The target is a TIGR03067 domain-containing protein from Alphaproteobacteria.

Target sequence: MERLGRDAPLPEEMQGRWIDVEDPASELIIQGGEVTCFEQSVAYDYKVVNTDDGALTVSLKIDDQAKEDTFQRSNITELVITPDGDFHAYNVRFASQFERAESQPNGG

Starting minibinder sequence: SRLKMIVAMVDLMAALKRRIRESTEGDSEAEIEREAREEVERFKREWAGVGDEHLMRVVEGNLRFVLEDLRRVFRERRAAQ

The two are predicted to dock like this:
Amino acid sequence: MERLGRDAPLPEEMQGRWIDVEDPASELIIQGGEVTCFEQSVAYDYKVVNTDDGALTVSLKIDDQAKEDTFQRSNITELVITPDGDFHAYNVRFASQFERAESQPNGG
Amino acid sequence: SRLKMIVAMVDLMAALKRRIRESTEGDSEAEIEREAREEVERFKREWAGVGDEHLMRVVEGNLRFVLEDLRRVFRERRAAQ
Repeated sequence: MERLGRDAPLPEEMQGRWIDVEDPASELIIQGGEVTCFEQSVAYDYKVVNTDDGALTVSLKIDDQAKEDTFQRSNITELVITPDGDFHAYNVRFASQFERAESQPNGG
Repeated sequence: SRLKMIVAMVDLMAALKRRIRESTEGDSEAEIEREAREEVERFKREWAGVGDEHLMRVVEGNLRFVLEDLRRVFRERRAAQ
């Protein structure tokens, strides 16, 4: 379990542009430490990286504990790459599997 | 394990969203809502042993938004009739 500042990048395995497997209009973009979902950057203060159980997990956190409940209801709280390589991300509004946009050409 | 719970939650929400997407005006909005609530209650019973209250709140929140989407879809169908 490793705590990283907001400016530190998310793991390389998560970097790039991702599309919800059930909704092609839903996009997740990770560039360095910036996480953008539904065209809005997630406002977080630090992240926790965990590699337990062979999964790569990033939990996005805020410093202000009084706002923790609101944060978790309004923003992505966890991003997970499973041992099988599947990418999952969730908050209270959605829980989805994502796939790389560049590896899924639309049509032929 | 918490990892398995997360995967099961993602699969559950995908299935609920798919049920709505594949529904037609001939389907019952009330029955789809009942089915969704039952699936989430089953999930909560199955995963209660993990003891992750945060993930339970996430599941409950996700259900709320899925049901709002269900209501929107059926409202639009009624307006088109």

All structures and outcomes here are computed predictions, not laboratory measurements.

Problem: How do the binder replacements Val7→Leu and Lys17→Ser, both in helix 1, affect the starting design?

Solution: The mutant underperforms in silico, so the starting design remains the parent, the design to beat. Leu7 reaches target His88, but binder Val10 loses its packing against target His88, Ser96 and Gln97. The short Ser17 also gives up lysine's hydrogen bond to target Ser96.

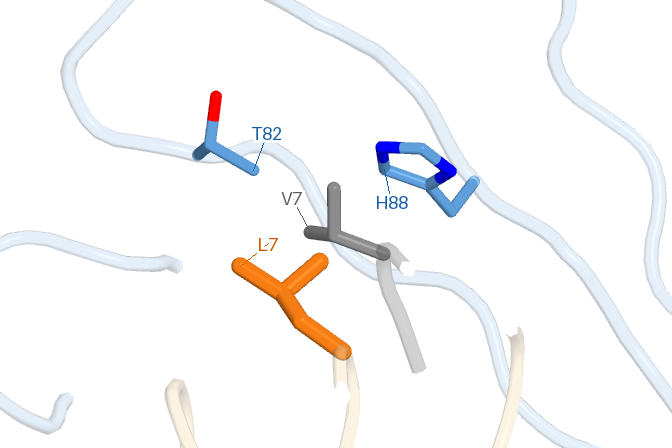
Val7→Leu beside target Thr82 and His88, with the old side chain gray, the new one orange and target residues blue. Here and below, any dashes link polar atoms that lie close in one sampled model; the text follows the consensus of the predictions, so the two can differ.

Problem: What follows from Trp47→Phe in helix 2 and His54→Tyr in helix 3?

Solution: Predicted affinity increases, and this mutant becomes the parent. Tyr54 keeps histidine's contact with target Gln72 and adds a hydrogen bond to target Thr77, plausibly through its longer reach. Phe47 has no lasting target contact, though it could contribute indirectly.

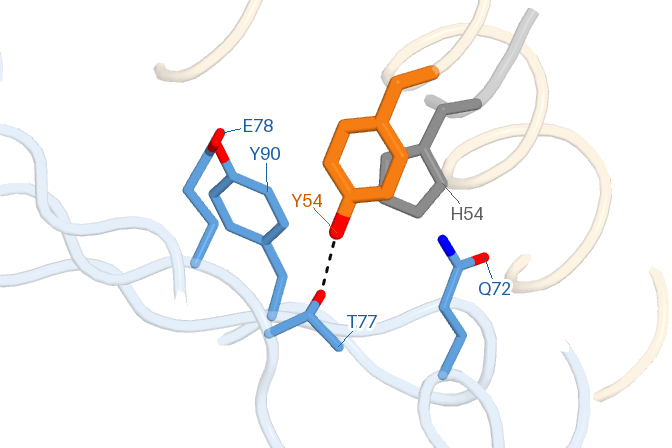
His54→Tyr with target Gln72, Thr77, Glu78 and Tyr90.

Problem: How does Ile6→Trp fare alongside Arg57→Gln?

Solution: The predicted loss is large, and the binder cannot be placed reliably. Ile6 rests against target Tyr90, where tryptophan may be too bulky. Arg57 only grazes target Asp69 and nearby residues in the parent, but losing its charge could also matter.

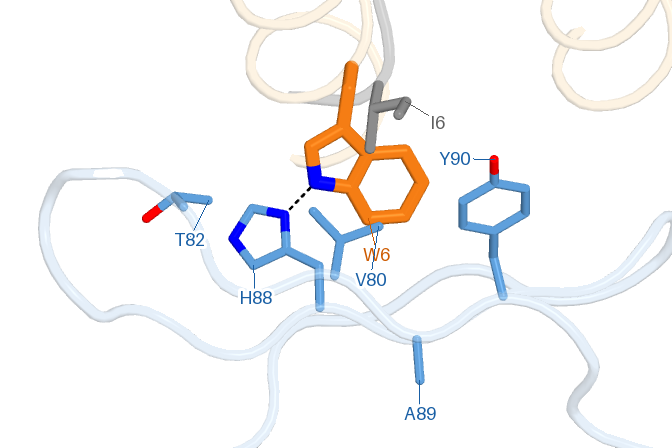
Ile6→Trp with target Val80, His88 and Tyr90.

Problem: What about Ile6→Val with Met9→Gln?

Solution: The pair is predicted to be tolerated, with no clear gain, so the parent stays. Val6 keeps a hydrophobic contact with target Tyr90 and adds target Val80. This may offset the change from Met9, which leans on that tyrosine, to a polar glutamine that hardly meets it.

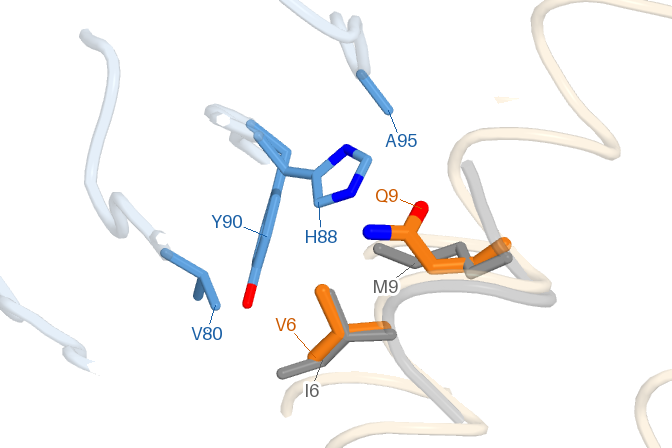
Ile6→Val and Met9→Gln near target Val80, Tyr90 and Ala95.

Problem: Where do Met9→Val and, in helix 3, Gly61→Ala leave the design?

Solution: It scores far below the parent. Val9 loses methionine's contact with target Tyr90, and binder Lys17 loses a hydrogen bond to the backbone of target Ala95. Ala61 presses against target Val92, so its methyl group may crowd a close approach that glycine permits.

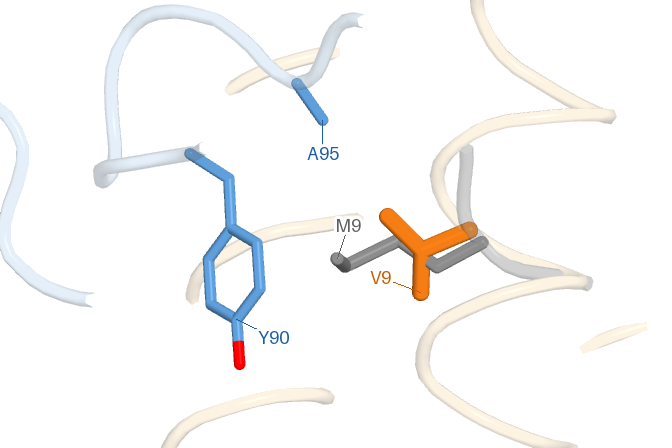
Met9→Val beside target Tyr90 and Ala95.

Problem: What is the effect of Val7→Ala and Arg18→Met in helix 1?

Solution: Predicted affinity decreases. Position 7 makes only glancing contact either way, whereas neutral Met18 cannot keep arginine's salt bridge with target Glu22. That lost charge pair is the likelier cause.

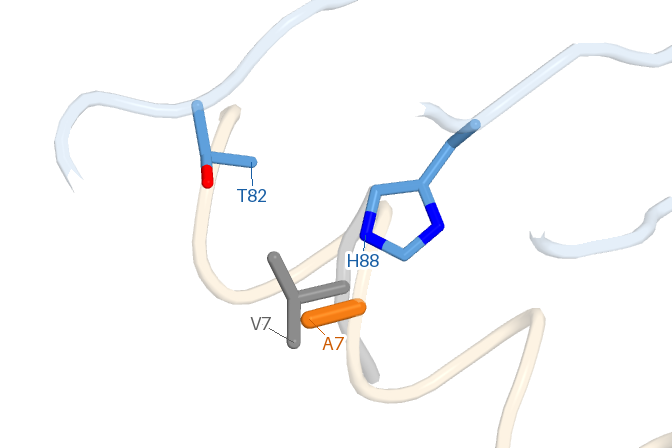
Val7→Ala near target Thr82 and His88.

Problem: How does helix 3 respond to Asn62→Trp and Phe65→Trp?

Solution: The pair is predicted to be severely damaging, leaving no dependable model of the complex. In the parent, Phe65 lies against target Arg93, while Asn62 hydrogen-bonds to the target backbone at Asn91, Val92, Phe94 and Ala95. A large indole probably cannot reproduce the small amide's network.

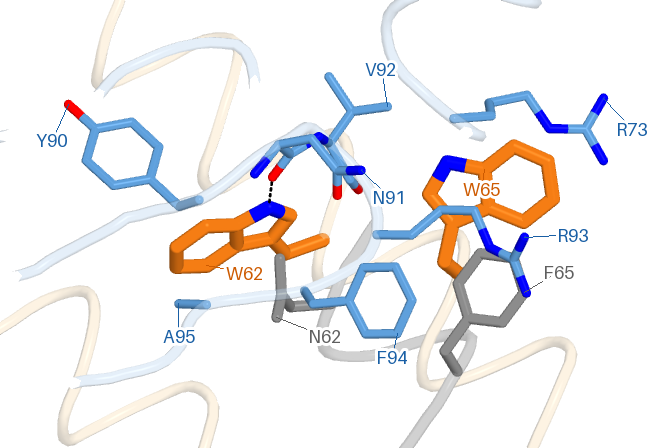
Asn62→Trp and Phe65→Trp with target Arg73 and Tyr90 through Ala95.

Problem: What happens with Leu3→Met and Val7→Phe?

Solution: The mutant underperforms badly in silico. Leu3 nestles among target Asp53, Ala55, Thr82 and Pro83; Met3 keeps Ala55 but trades the others for Asp52 and Val80. Phe7 packs more fully than valine against target Thr82 and His88, so its bulk may be displacing the start of the helix.

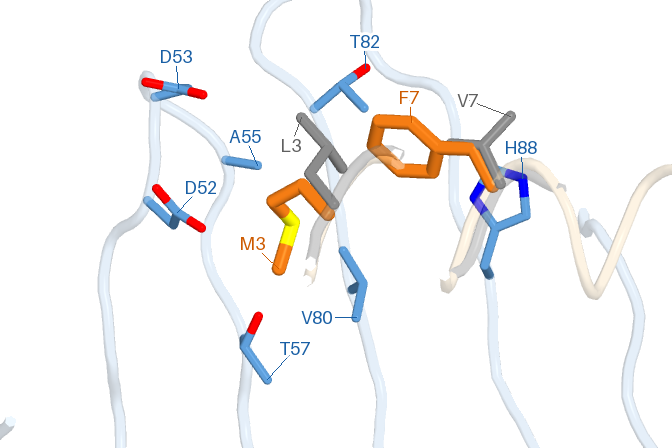
Leu3→Met and Val7→Phe among target Asp52, Ala55, Val80, Thr82 and His88.

Problem: How does a mutant with Tyr54→Thr and Asn62→Asp compare?

Solution: It scores far below the parent, and its placement is uncertain. Aspartate has asparagine's shape, but its charged side chain cannot donate hydrogen bonds, a likely mismatch with the target backbone. Thr54 may also be too short to reach target Gln72 and Thr77.

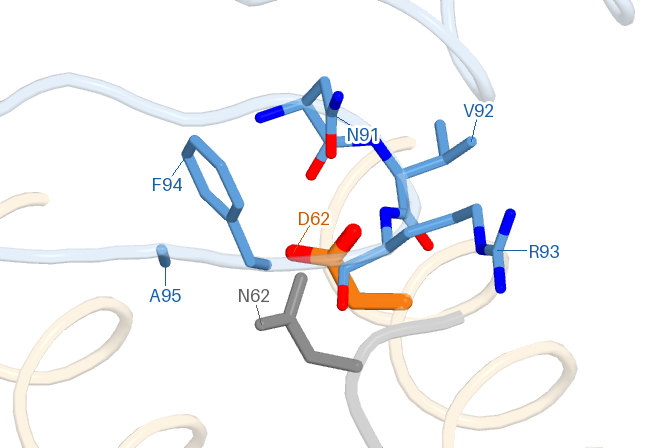
Asn62→Asp beside target Asn91 through Ala95.

Problem: What do Val10→Asn and Phe65→Trp do together?

Solution: They bring a large predicted loss, which the contacts do not readily explain. Trp65 still lies against target Arg93, and Asn10 adds hydrogen bonds to target His88 and the Ser96 backbone. Those bonds may not repay the cost of stripping water from an amide at a site that valine filled.

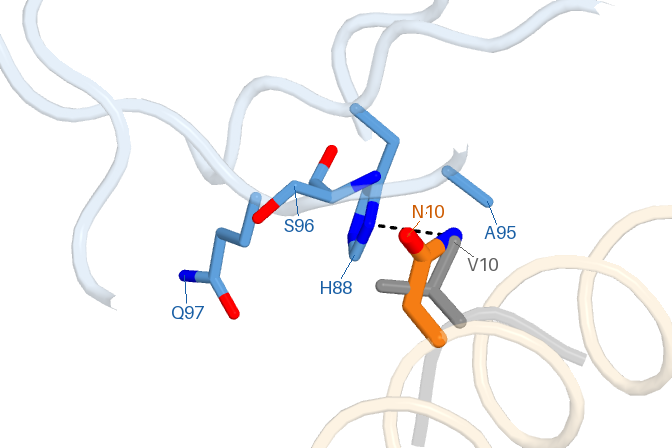
Val10→Asn with target His88, Ala95, Ser96 and Gln97.

Problem: What results from Arg2→Pro and Met9→Ile in helix 1?

Solution: The mutant outperforms the parent in silico and takes its place. The contacts offer little explanation: Arg2's salt bridge to target Glu78, Met9's packing against target Tyr90 and binder Tyr54's bond to target Thr77 all disappear. Binder Val10 and Asn62 do gain contact with target Ala95 and Arg93, respectively, and proline may suit the helix's first turn.

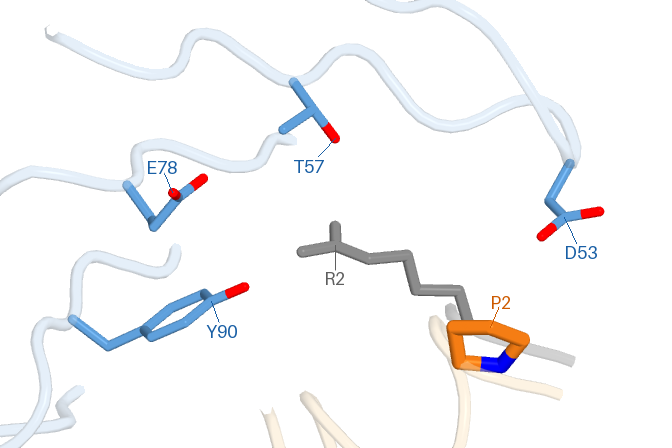
Arg2→Pro near target Asp53, Thr57, Glu78 and Tyr90.

Problem: How do Leu3→Ile and Gly61→Glu affect this parent?

Solution: Predicted affinity decreases, even though Glu61 forms a salt bridge with target Arg73. Ile3 retains target Ala55 but loses Pro83. Leucine's shape may fit better there, or replacing glycine may cost more than the charge pair returns.

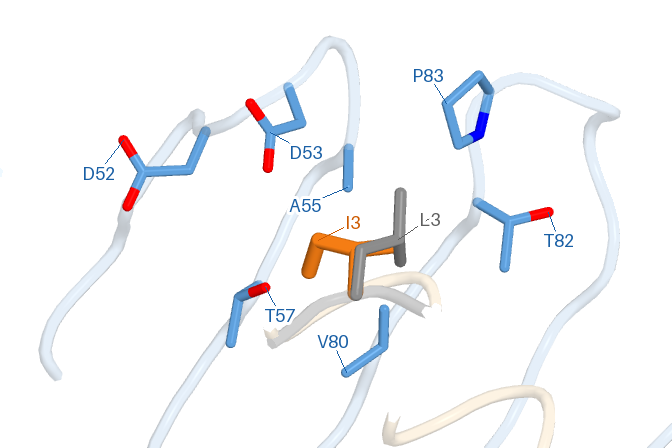
Leu3→Ile among target Asp53, Ala55, Thr82 and Pro83.

Problem: What about Ser1→Pro at the binder's tip, together with Lys17→Arg?

Solution: The pair is predicted to be damaging. Pro1 merely brushes target Asp52, while Arg17 loses lysine's hydrogen bond to the backbone of target Ala95. As with serine earlier, the bond goes when lysine does, suggesting that positive charge alone is not enough.

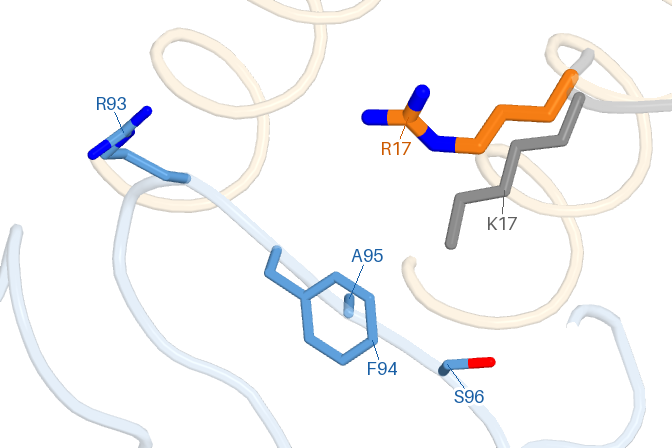
Lys17→Arg near target Arg93 through Ser96.

Problem: What comes of Lys44→Gln in helix 2 and Phe65→Ser in helix 3?

Solution: The result is a predicted gain, and both replacements are carried forward. Where Phe65 rests on target Arg93, Ser65 hydrogen-bonds to that residue's backbone, so a small polar group may suit this loop. Position 44 makes no steady contact in either form, but its contribution is not tested separately.

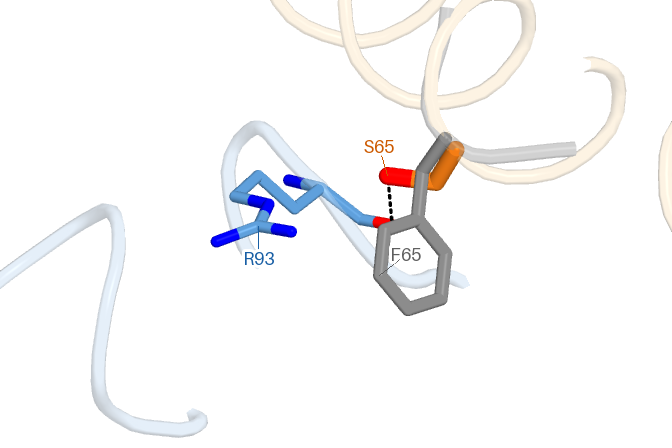
Phe65→Ser beside target Arg93.

Problem: How does the design fare with Val10→Leu and Arg21→Tyr?

Solution: Predicted affinity decreases sharply, and no trustworthy bound arrangement emerges. Leucine may overfill valine's site against target His88, Ser96 and Gln97, while tyrosine cannot supply Arg21's salt bridge to target Glu22. Either could be responsible.

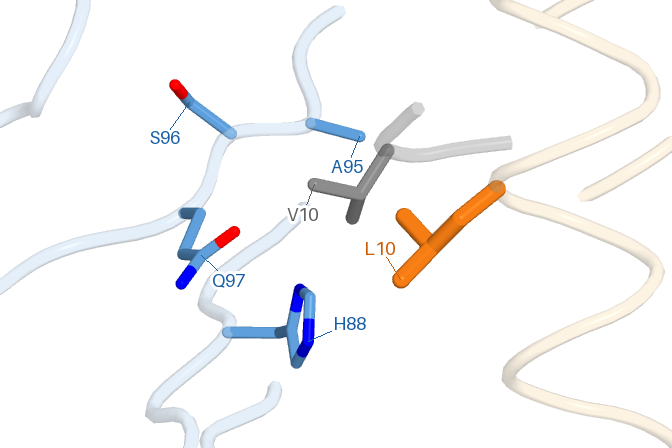
Val10→Leu with target His88, Ala95, Ser96 and Gln97.

Problem: What is the effect of Leu3→Val with Ile6→Gln?

Solution: The mutant scores about level with the parent, which is retained. Val3 preserves contact with target Ala55 and Pro83 and adds Asp53. Gln6 still lies along target Tyr90 and hydrogen-bonds to target His88, which may compensate for its polarity.

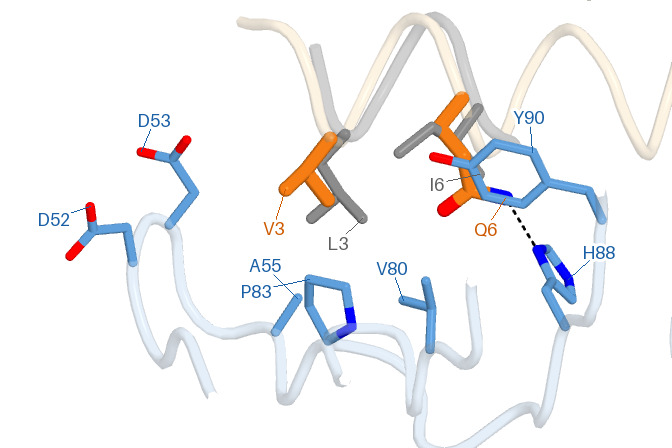
Leu3→Val and Ile6→Gln with target Asp53, Ala55, Pro83, His88 and Tyr90.

Problem: What happens when Ile9→Met accompanies Leu63→Ala in helix 3?

Solution: Predicted affinity is essentially unchanged, and neither replacement is kept. Met9 regains target Tyr90 while binder Leu55 loses it, possibly an even trade. Position 63 does not engage the target before or after.

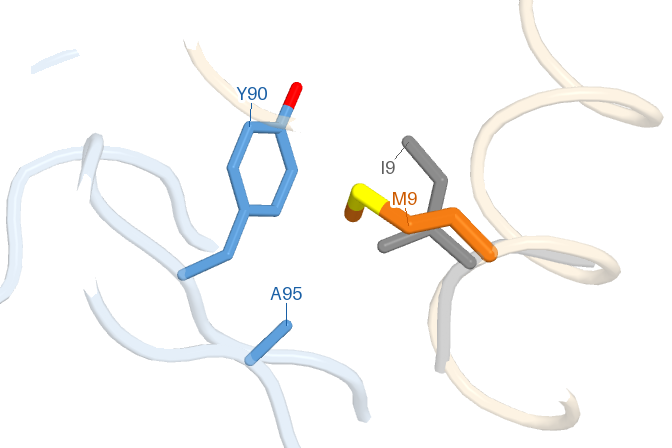
Ile9→Met beside target Tyr90 and Ala95.

The best design scores far above the start and carries Arg2→Pro, Met9→Ile, Lys44→Gln, Trp47→Phe, His54→Tyr and Phe65→Ser.

Final sequence: SPLKMIVAIVDLMAALKRRIRESTEGDSEAEIEREAREEVERFQREFAGVGDEYLMRVVEGNLRSVLEDLRRVFRERRAAQ

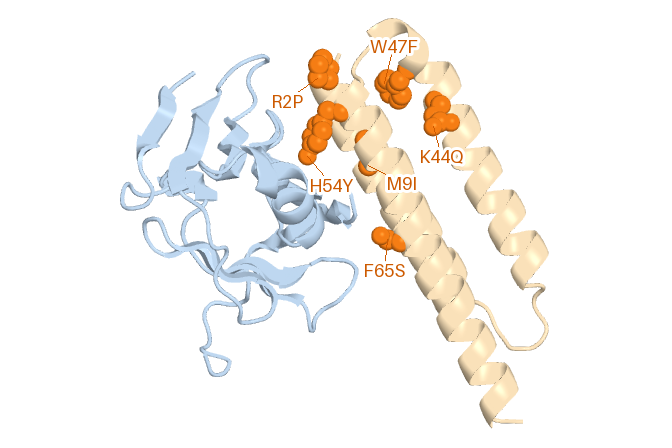
The final complex, with the target pale blue, the binder pale orange and side chains that differ from the start as orange spheres.

Because every mutant pairs two replacements, preferences at single positions remain inferences. On binder helix 3, the predictions favor small, neutral hydrogen-bonding residues, Asn62 and Ser65, facing the target backbone from Asn91 to Ala95. Beside them, binder Tyr54, Leu55 and Val58 provide aromatic and aliphatic packing across target Gln72, Tyr90 and Val92, while binder Arg57 and Glu68 pair with target Asp69 and Arg93.

On binder helix 1, they favor leucine or valine at position 3 against target Ala55 and Pro83, a moderately sized residue at position 6 against target Tyr90, and compact Val10 against target His88. Binder Lys17 supplies a bond to the target backbone, and Arg18 and Arg21 complement target Glu22. Position 9 appears more flexible, accepting isoleucine, methionine or glutamine, although the mutant with valine scores far lower.

The predictions disfavor mutants that put tryptophan at binder positions 6, 62 or 65, remove the positive charges facing target Glu22, or replace binder Val7, Val10, Lys17, Gly61 or Asn62, even when the new side chain makes additional contacts.